A single tryptophan sits near one end of the site we are looking at today, a mostly helical surface on the flagellar FliJ protein from an uncultured Caudovirales phage. Facing it is a 79-residue minibinder.

Here is the target: MSSLDKAVDYLRDHAGDYAVAEAQLVYMQELRKTVKAQLMKGFELQGFKTDAAQQREAYADAKYVQHLLALQQAVEQRERTRWLMIAAQARIEAEKANIYAGNRTDRAMR

And here is the starting binder: ELTEAQKIVAEEVKEEFGLDEEEAEDLVKGPTPETKERLVKALKKKHPGLSEEDAKEKVERMFELVFIKIELAEAKAAQ

In silico complex, binder last:
Amino acid sequence: MSSLDKAVDYLRDHAGDYAVAEAQLVYMQELRKTVKAQLMKGFELQGFKTDAAQQREAYADAKYVQHLLALQQAVEQRERTRWLMIAAQARIEAEKANIYAGNRTDRAMR
Amino acid sequence: ELTEAQKIVAEEVKEEFGLDEEEAEDLVKGPTPETKERLVKALKKKHPGLSEEDAKEKVERMFELVFIKIELAEAKAAQ
């Protein structure tokens, strides 16, 4: 199988990978807001009366930190899938140029 | 001057993205027209086949990740 065929197959076979990773990241970013708001409300009920105090406690909370770790992983997965797509497209462009040059040579040799 | 969280993340991104010290500092200082332009140029130099549009997208994503890493480092320092 040619390098061009492999790159085209990759893009076809993984067409949804980036979209799924992007959707997960968007979801995690919106959920981050919900997690923070829930933590701040909980700290308000515990007697933290200012937004600044509530935010300080929320940012230090283990649930928030766990969410940030998951968010980092989602960003990294989105980036991994994106860069693989970019690499495959770049390979297709390079192979298209090689094929055009080779077509003239192949015809002349036959 | 860079905060401790920024210094920690700058070292991480040097290895992770293959950046030099100045480029990593640009990332941790945050997105400005100037830092974005320098990082786009750096990416295109490292990846000659990368389009201008794709390089700009990658730079935006790098800032997004760095923001999260700084927040994590700050949370750990608060413990």

Every structure and binding outcome you will meet is a computed prediction, untested by experiment. We compare each mutant with the reference, meaning the best design so far, and we begin with the starting binder in that role.

## Mutant 1: L65I and E71R

If L65I and E71R are made, the binder is predicted to bind far worse. Both positions lie on its fourth helix, where Leu65 rests against target Val75 and Glu76, and Glu71 forms a salt bridge with target Arg32 and a hydrogen bond with Tyr64. The mutant cannot be placed reliably. Two facing arginines may repel, but we cannot separate the edits.

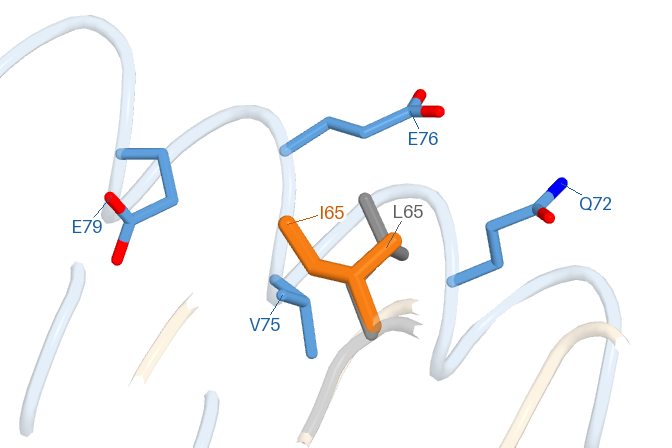
L65I is overlaid on the reference pose near target Val75 and Glu76, with the old side chain gray, the new one orange and target residues blue. Here and below, any dashes link polar atoms that lie close in one sampled model; the description keeps to bonds found in a majority of the models.

## Mutant 2: E57Y

Swapped into the reference, E57Y impairs predicted binding. Binder Glu57, on the fourth helix, pairs with target Arg82. Where the tyrosine would settle is uncertain, but it has no negative charge, so the likely cost is that salt bridge.

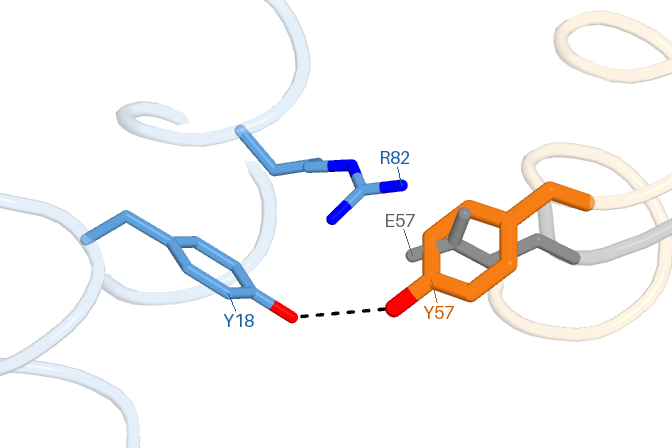
E57Y is shown with target Tyr18 and Arg82.

## Mutant 3: K58R

For the K58R mutant, computed affinity declines. One position along the helix, binder Lys58 pairs with target Glu79 and lies against our tryptophan, Trp83. Arginine keeps the charge, so perhaps its broader tip fits less well, though we have no dependable pose to check.

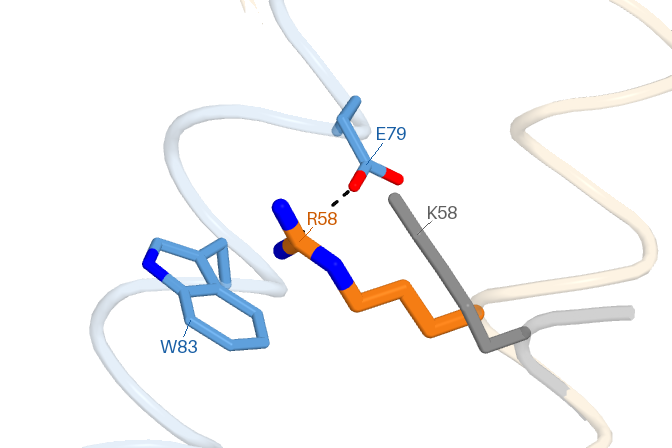
K58R appears beside target Glu79 and Trp83.

## Mutant 4: K58F and K69I

The predicted change in binding for K58F with K69I is a large decrease. Neither replacement can keep the polar contact of its lysine: the salt bridge from binder Lys58 to target Glu79, or the hydrogen bond from binder Lys69 to target Gln72. The new arrangement is unresolved, and either loss could matter.

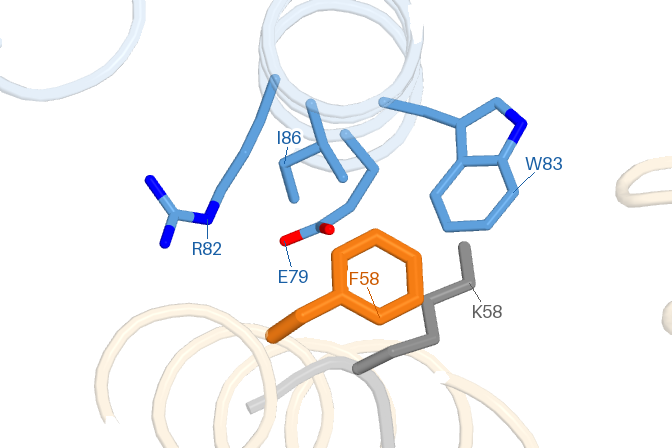
K58F is shown among target Glu79, Arg82, Trp83 and Ile86.

## Mutant 5: L50Y and A75Y

The modelled affinity of the L50Y and A75Y mutant falls sharply. Leu50, in a binder loop, leans on target Trp83, while Ala75, late in the fourth helix, only grazes target Tyr59 and Val65. Tyrosine may be too bulky at either spot, but without a trustworthy pose that remains a guess.

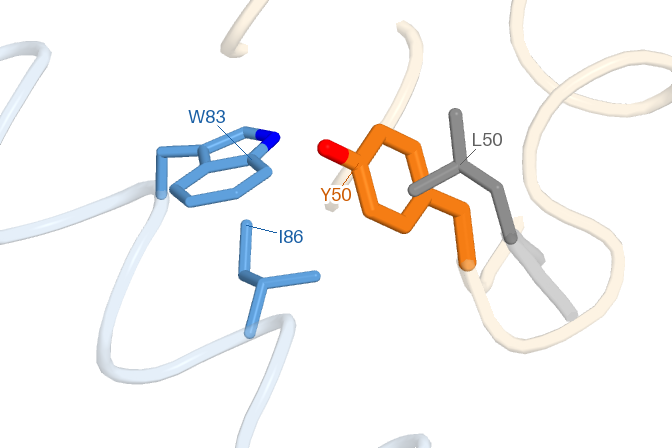
L50Y appears with target Trp83 and Ile86.

## Mutant 6: L65V and I68V

Under L65V and I68V, predicted binding is far worse. In the middle of the interface, binder Leu65 covers target Val75 and Glu76, and binder Ile68 meets target Leu71 and Gln72. No convincing complex emerges. Valine is still hydrophobic but a carbon smaller, so one or both side chains may fall short.

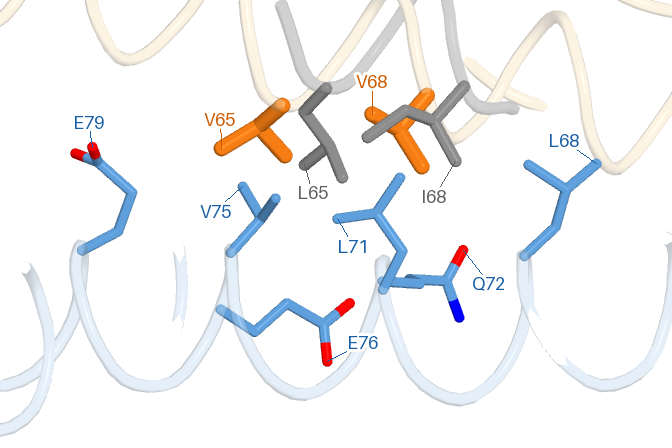
L65V and I68V are shown along target Leu71, Gln72, Val75 and Glu76.

## Mutant 7: K58F and L72E

If we make K58F and L72E, we expect much weaker binding. Binder Lys58 again gives up the charge that pairs with target Glu79. Further down the helix, binder Leu72 sits against target Leu68 and Leu69, greasy neighbours that probably suit a glutamate poorly. The mutant's placement is uncertain, as is each edit's share.

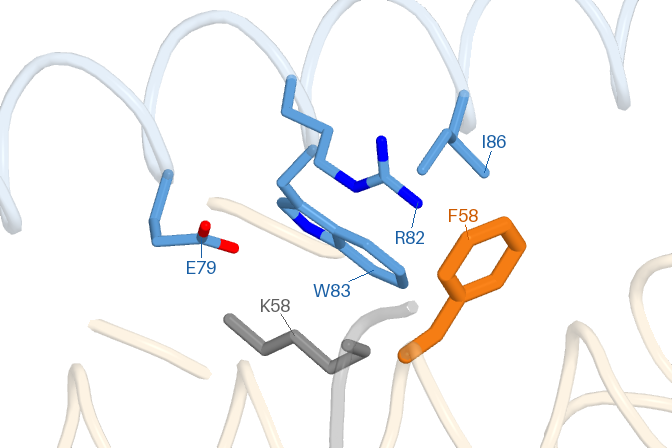
K58F is drawn near target Glu79 and Trp83.

## Mutant 8: K69L and E71M

Introduced into the reference, K69L and E71M severely impair computed binding. Binder Lys69 hydrogen-bonds to target Gln72, and binder Glu71 engages target Arg32 and Tyr64. We cannot read the new contacts, but leucine and methionine cannot reproduce those polar links, which plausibly explains the drop.

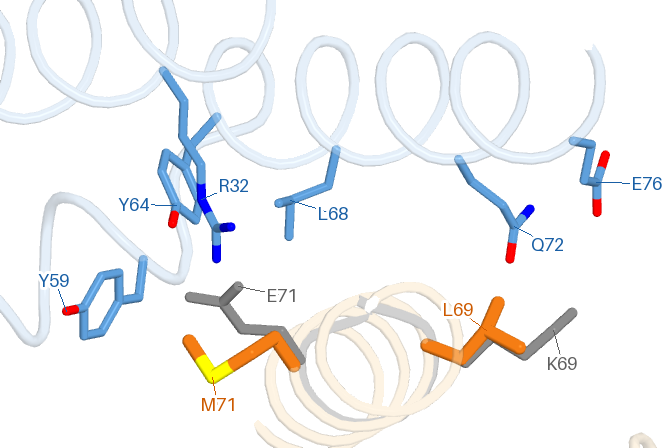
K69L and E71M are overlaid on the reference pose near target Arg32, Tyr64 and Gln72.

## Mutant 9: E16K and A75G

For the E16K and A75G mutant, predicted affinity improves. Glu16, on the binder's first helix, holds a negative charge close to target Glu76, and lysine turns that encounter into a salt bridge with some packing. Binder Gly75, like the alanine before it, only brushes target Tyr59 and Val65, now with Ala60 too. The charge reversal is the more obvious explanation, but neither edit is tested alone. Both go forward in the new reference.

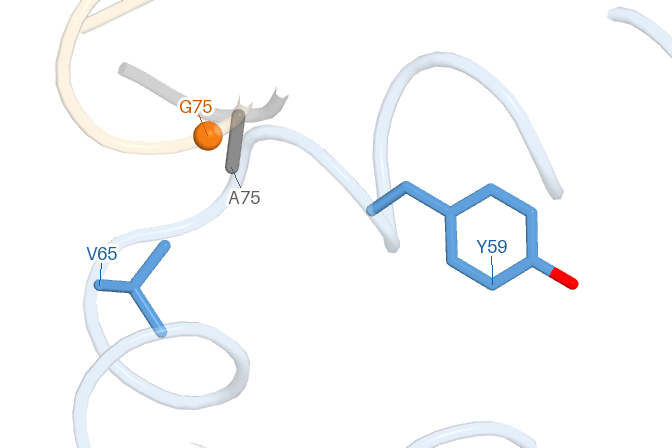
A75G is shown with target Tyr59 and Val65.

## Mutant 10: E71K

For E71K, the computed effect on binding is a large loss. In this reference, binder Glu71 pairs with target Arg32 and touches Leu68. Lysine would bring a positive charge toward that arginine, which may be why no reliable bound arrangement appears.

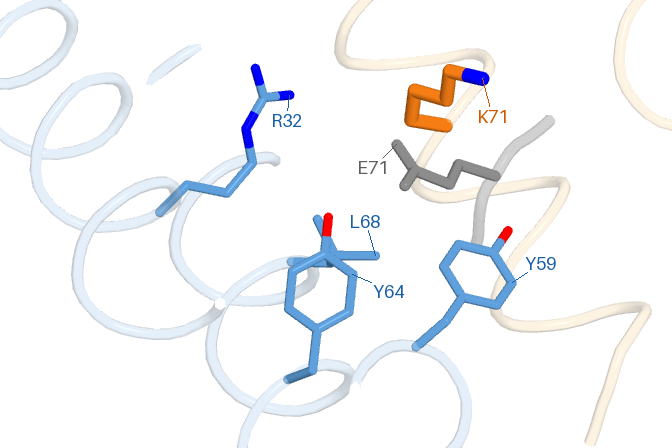
E71K appears among target Arg32, Tyr59, Tyr64 and Leu68.

## Mutant 11: R61I and E71D

The predicted affinity of the R61I and E71D mutant drops steeply. Binder Arg61, on the fourth helix, lies against target Arg78 and Glu79, despite sharing the former's charge. Isoleucine may lose that packing, while aspartate at binder position 71 may be too short to reach target Arg32. The pose is too uncertain to decide.

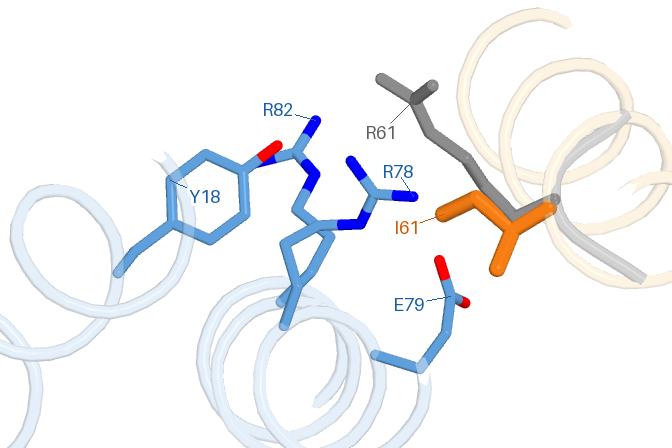
R61I is overlaid on the reference pose near target Tyr18, Arg78 and Glu79.

## Mutant 12: L72T

Under L72T, modelled binding is far better. Binder Leu72 contacts target Val65, Leu68, Leu69 and Gln72. Threonine stays against both leucines and adds a hydrogen bond to Gln72, so its methyl and hydroxyl groups seem well matched to this mixed patch. Elsewhere, binder Leu65 gains contact with target Gln72, and binder Lys76 with target Val65, suggesting a more snugly seated helix. L72T joins E16K and A75G in the reference.

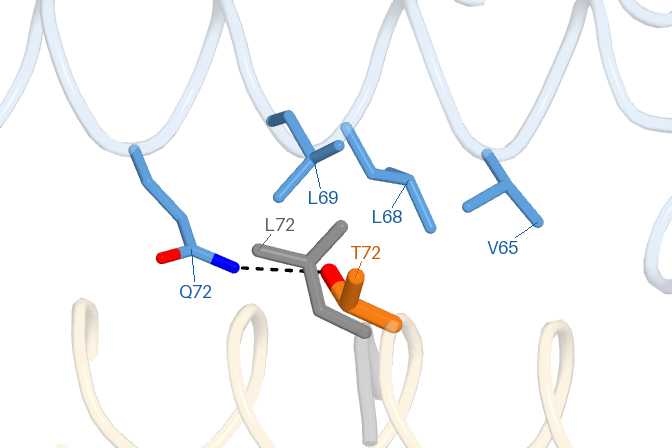
L72T is shown with target Val65, Leu68, Leu69 and Gln72.

## Mutant 13: R61A and L65A

If R61A and L65A are made, the binder is predicted to hold the target far less well. Binder Arg61 now has a salt bridge to target Glu79, and binder Leu65 spans target Gln72, Val75 and Glu76. Two alanines probably leave much of that surface uncovered, although their actual placement is unclear.

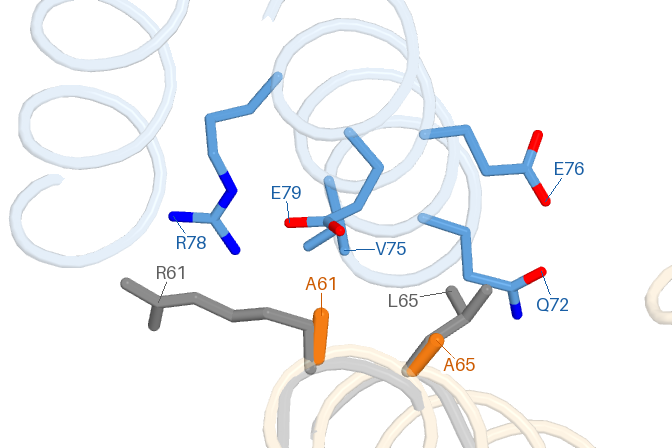
R61A and L65A are overlaid on the reference pose beside target Val75, Glu76, Arg78 and Glu79.

## Mutant 14: E71I

Placed in the reference, E71I greatly weakens predicted binding. Binder Glu71 bonds with target Arg32 and Tyr64 while resting on Leu68. The isoleucine mutant finds no dependable pose. Since this edit adds no repelling charge, losing the glutamate's polar contacts may be damaging enough.

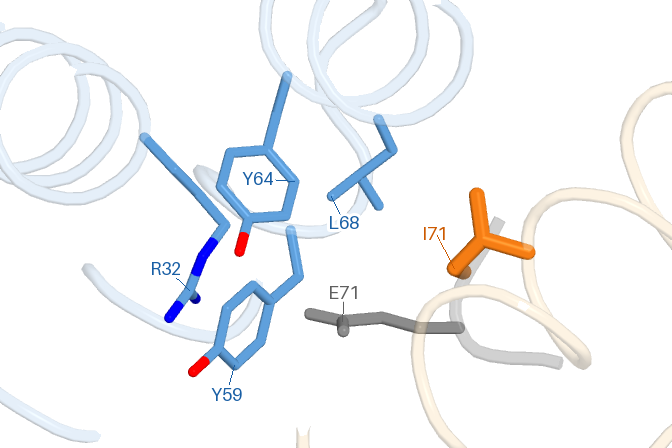
E71I appears with target Arg32, Tyr64 and Leu68.

## Mutant 15: E64F

For the E64F mutant, computed affinity declines steeply. Binder Glu64, midway along the fourth helix, forms a salt bridge with target Arg78. Phenylalanine removes the charge and adds a bulky ring, and either could explain why the complex becomes uncertain.

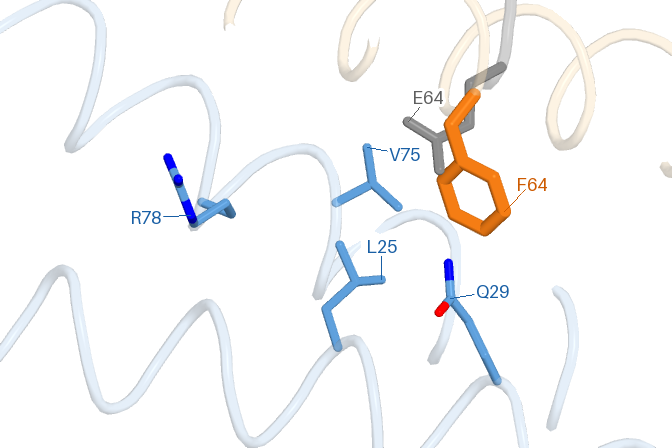
E64F is shown among target Leu25, Gln29, Val75 and Arg78.

## Mutant 16: E57A and E71K

The predicted change for E57A with E71K is a large fall in binding. Binder Glu57 and Glu71 pair with target Arg82 and Arg32 respectively, and without both acids no clear pose remains. E71K alone is already very costly in an earlier reference, so we learn little about the alanine.

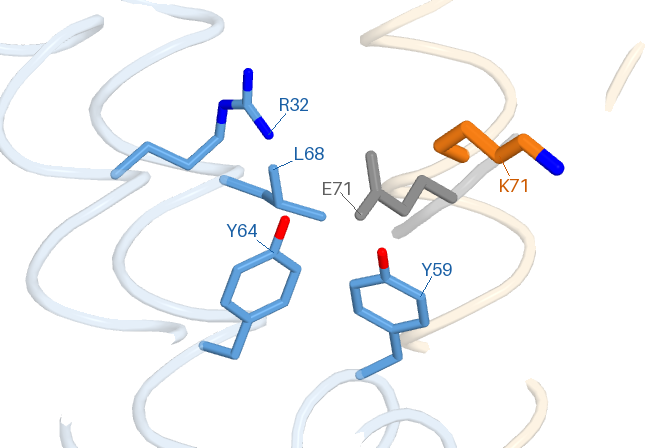
E71K is drawn near target Arg32, Tyr64 and Leu68.

## Mutant 17: L50A and I68V

The expected affinity of the L50A and I68V mutant is much lower. Binder Leu50 touches target Trp83, and binder Ile68 now nestles against target Leu68, Leu71 and Gln72. Both edits trim hydrophobic side chains, so lost packing is a reasonable inference, though the new contacts are unknown.

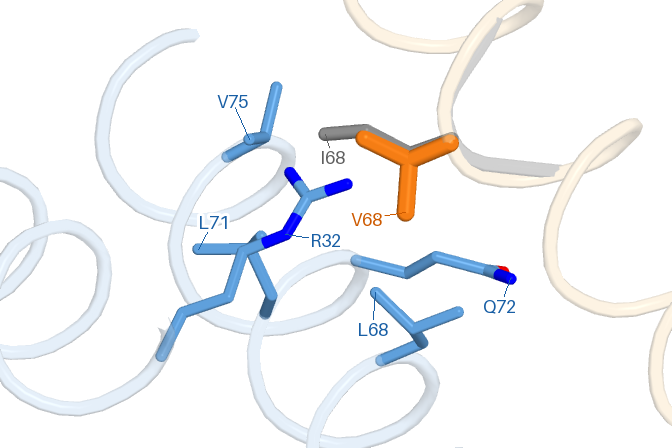
I68V is overlaid on the reference pose near target Leu68, Leu71 and Gln72.

## Mutant 18: L50K

Under L50K, predicted binding is far worse. This time the binder's loop leucine changes alone, and the mutant cannot be positioned with confidence. A flexible, charged lysine presumably covers target Trp83 less well than leucine does.

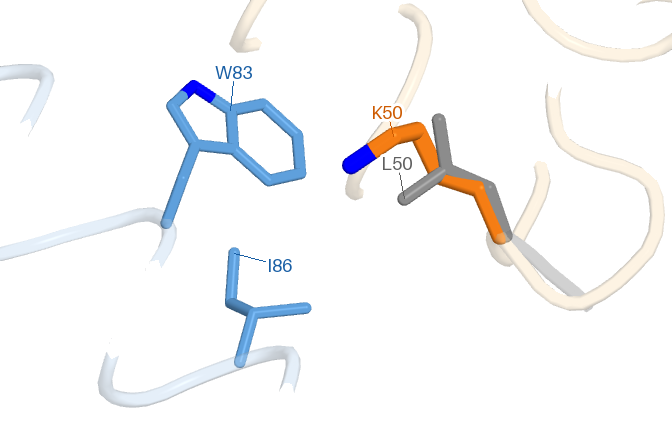
L50K is overlaid on the reference pose beside target Trp83 and Ile86.

## Mutant 19: L65M

If L65M is made, the binder is expected to bind worse. Methionine keeps the leucine's contacts with target Val75 and Glu76 but loses Gln72, and binder Ile68 loses that same glutamine. Leucine's particular shape may help seat this stretch of helix, and the reference keeps it.

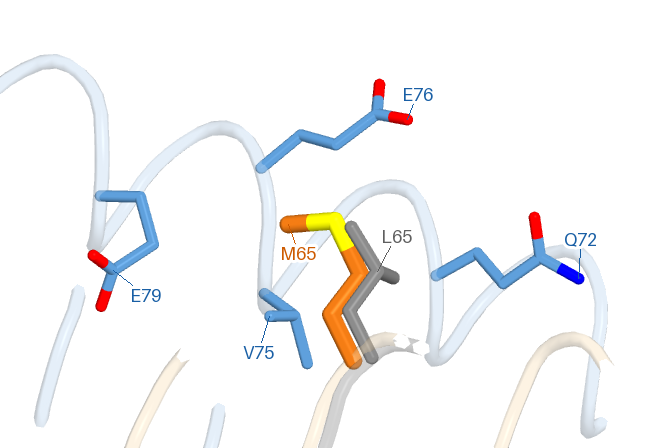
L65M is shown with target Gln72, Val75, Glu76 and Glu79.

## What this target wants

The best design overall is mutant 12, carrying E16K, L72T and A75G. It is predicted to bind far better than the start, with a confidently modelled interface.

Here is its sequence: ELTEAQKIVAEEVKEKFGLDEEEAEDLVKGPTPETKERLVKALKKKHPGLSEEDAKEKVERMFELVFIKIETAEGKAAQ

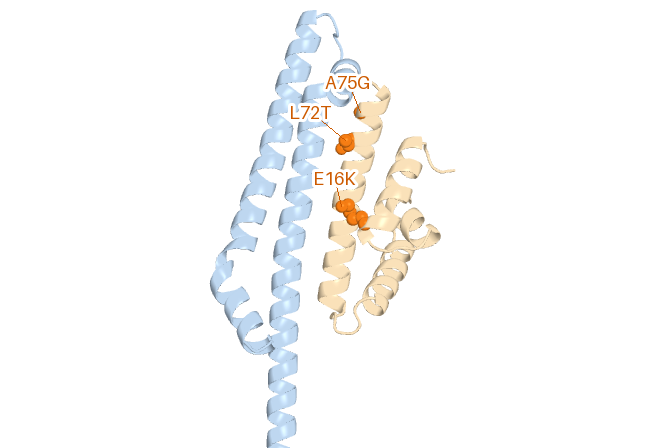
The final complex shows the target in pale blue and the binder in pale orange, with side chains that differ from the start as orange spheres.

The predictions favor a long binder helix with a closely fitted hydrophobic middle. Binder Leu65 and Ile68 cover the target from Leu68 to Glu76, while Leu50 in the binder's loop meets target Trp83. At binder position 72 they favor threonine, which touches the target's leucines and hydrogen-bonds to its Gln72.

Around that middle, they favor matched charges. The target's Arg32, Arg78 and Arg82 take binder Glu71, Glu64 and Glu57 respectively, with the untested binder Asp54 also reaching Arg82. Target Glu79 takes binder Lys58 and Arg61, and target Glu76 takes binder Lys16 and Lys69, although the gain with Lys16 is seen only alongside A75G.

What they disfavor is trading the binder's salt-bridging glutamates for hydrophobic or positive side chains, putting lysine at position 50, or shrinking Leu65 and Ile68 together. Even K58R and L65M lower predicted binding, so this target appears to want a matching shape as well as a matching charge.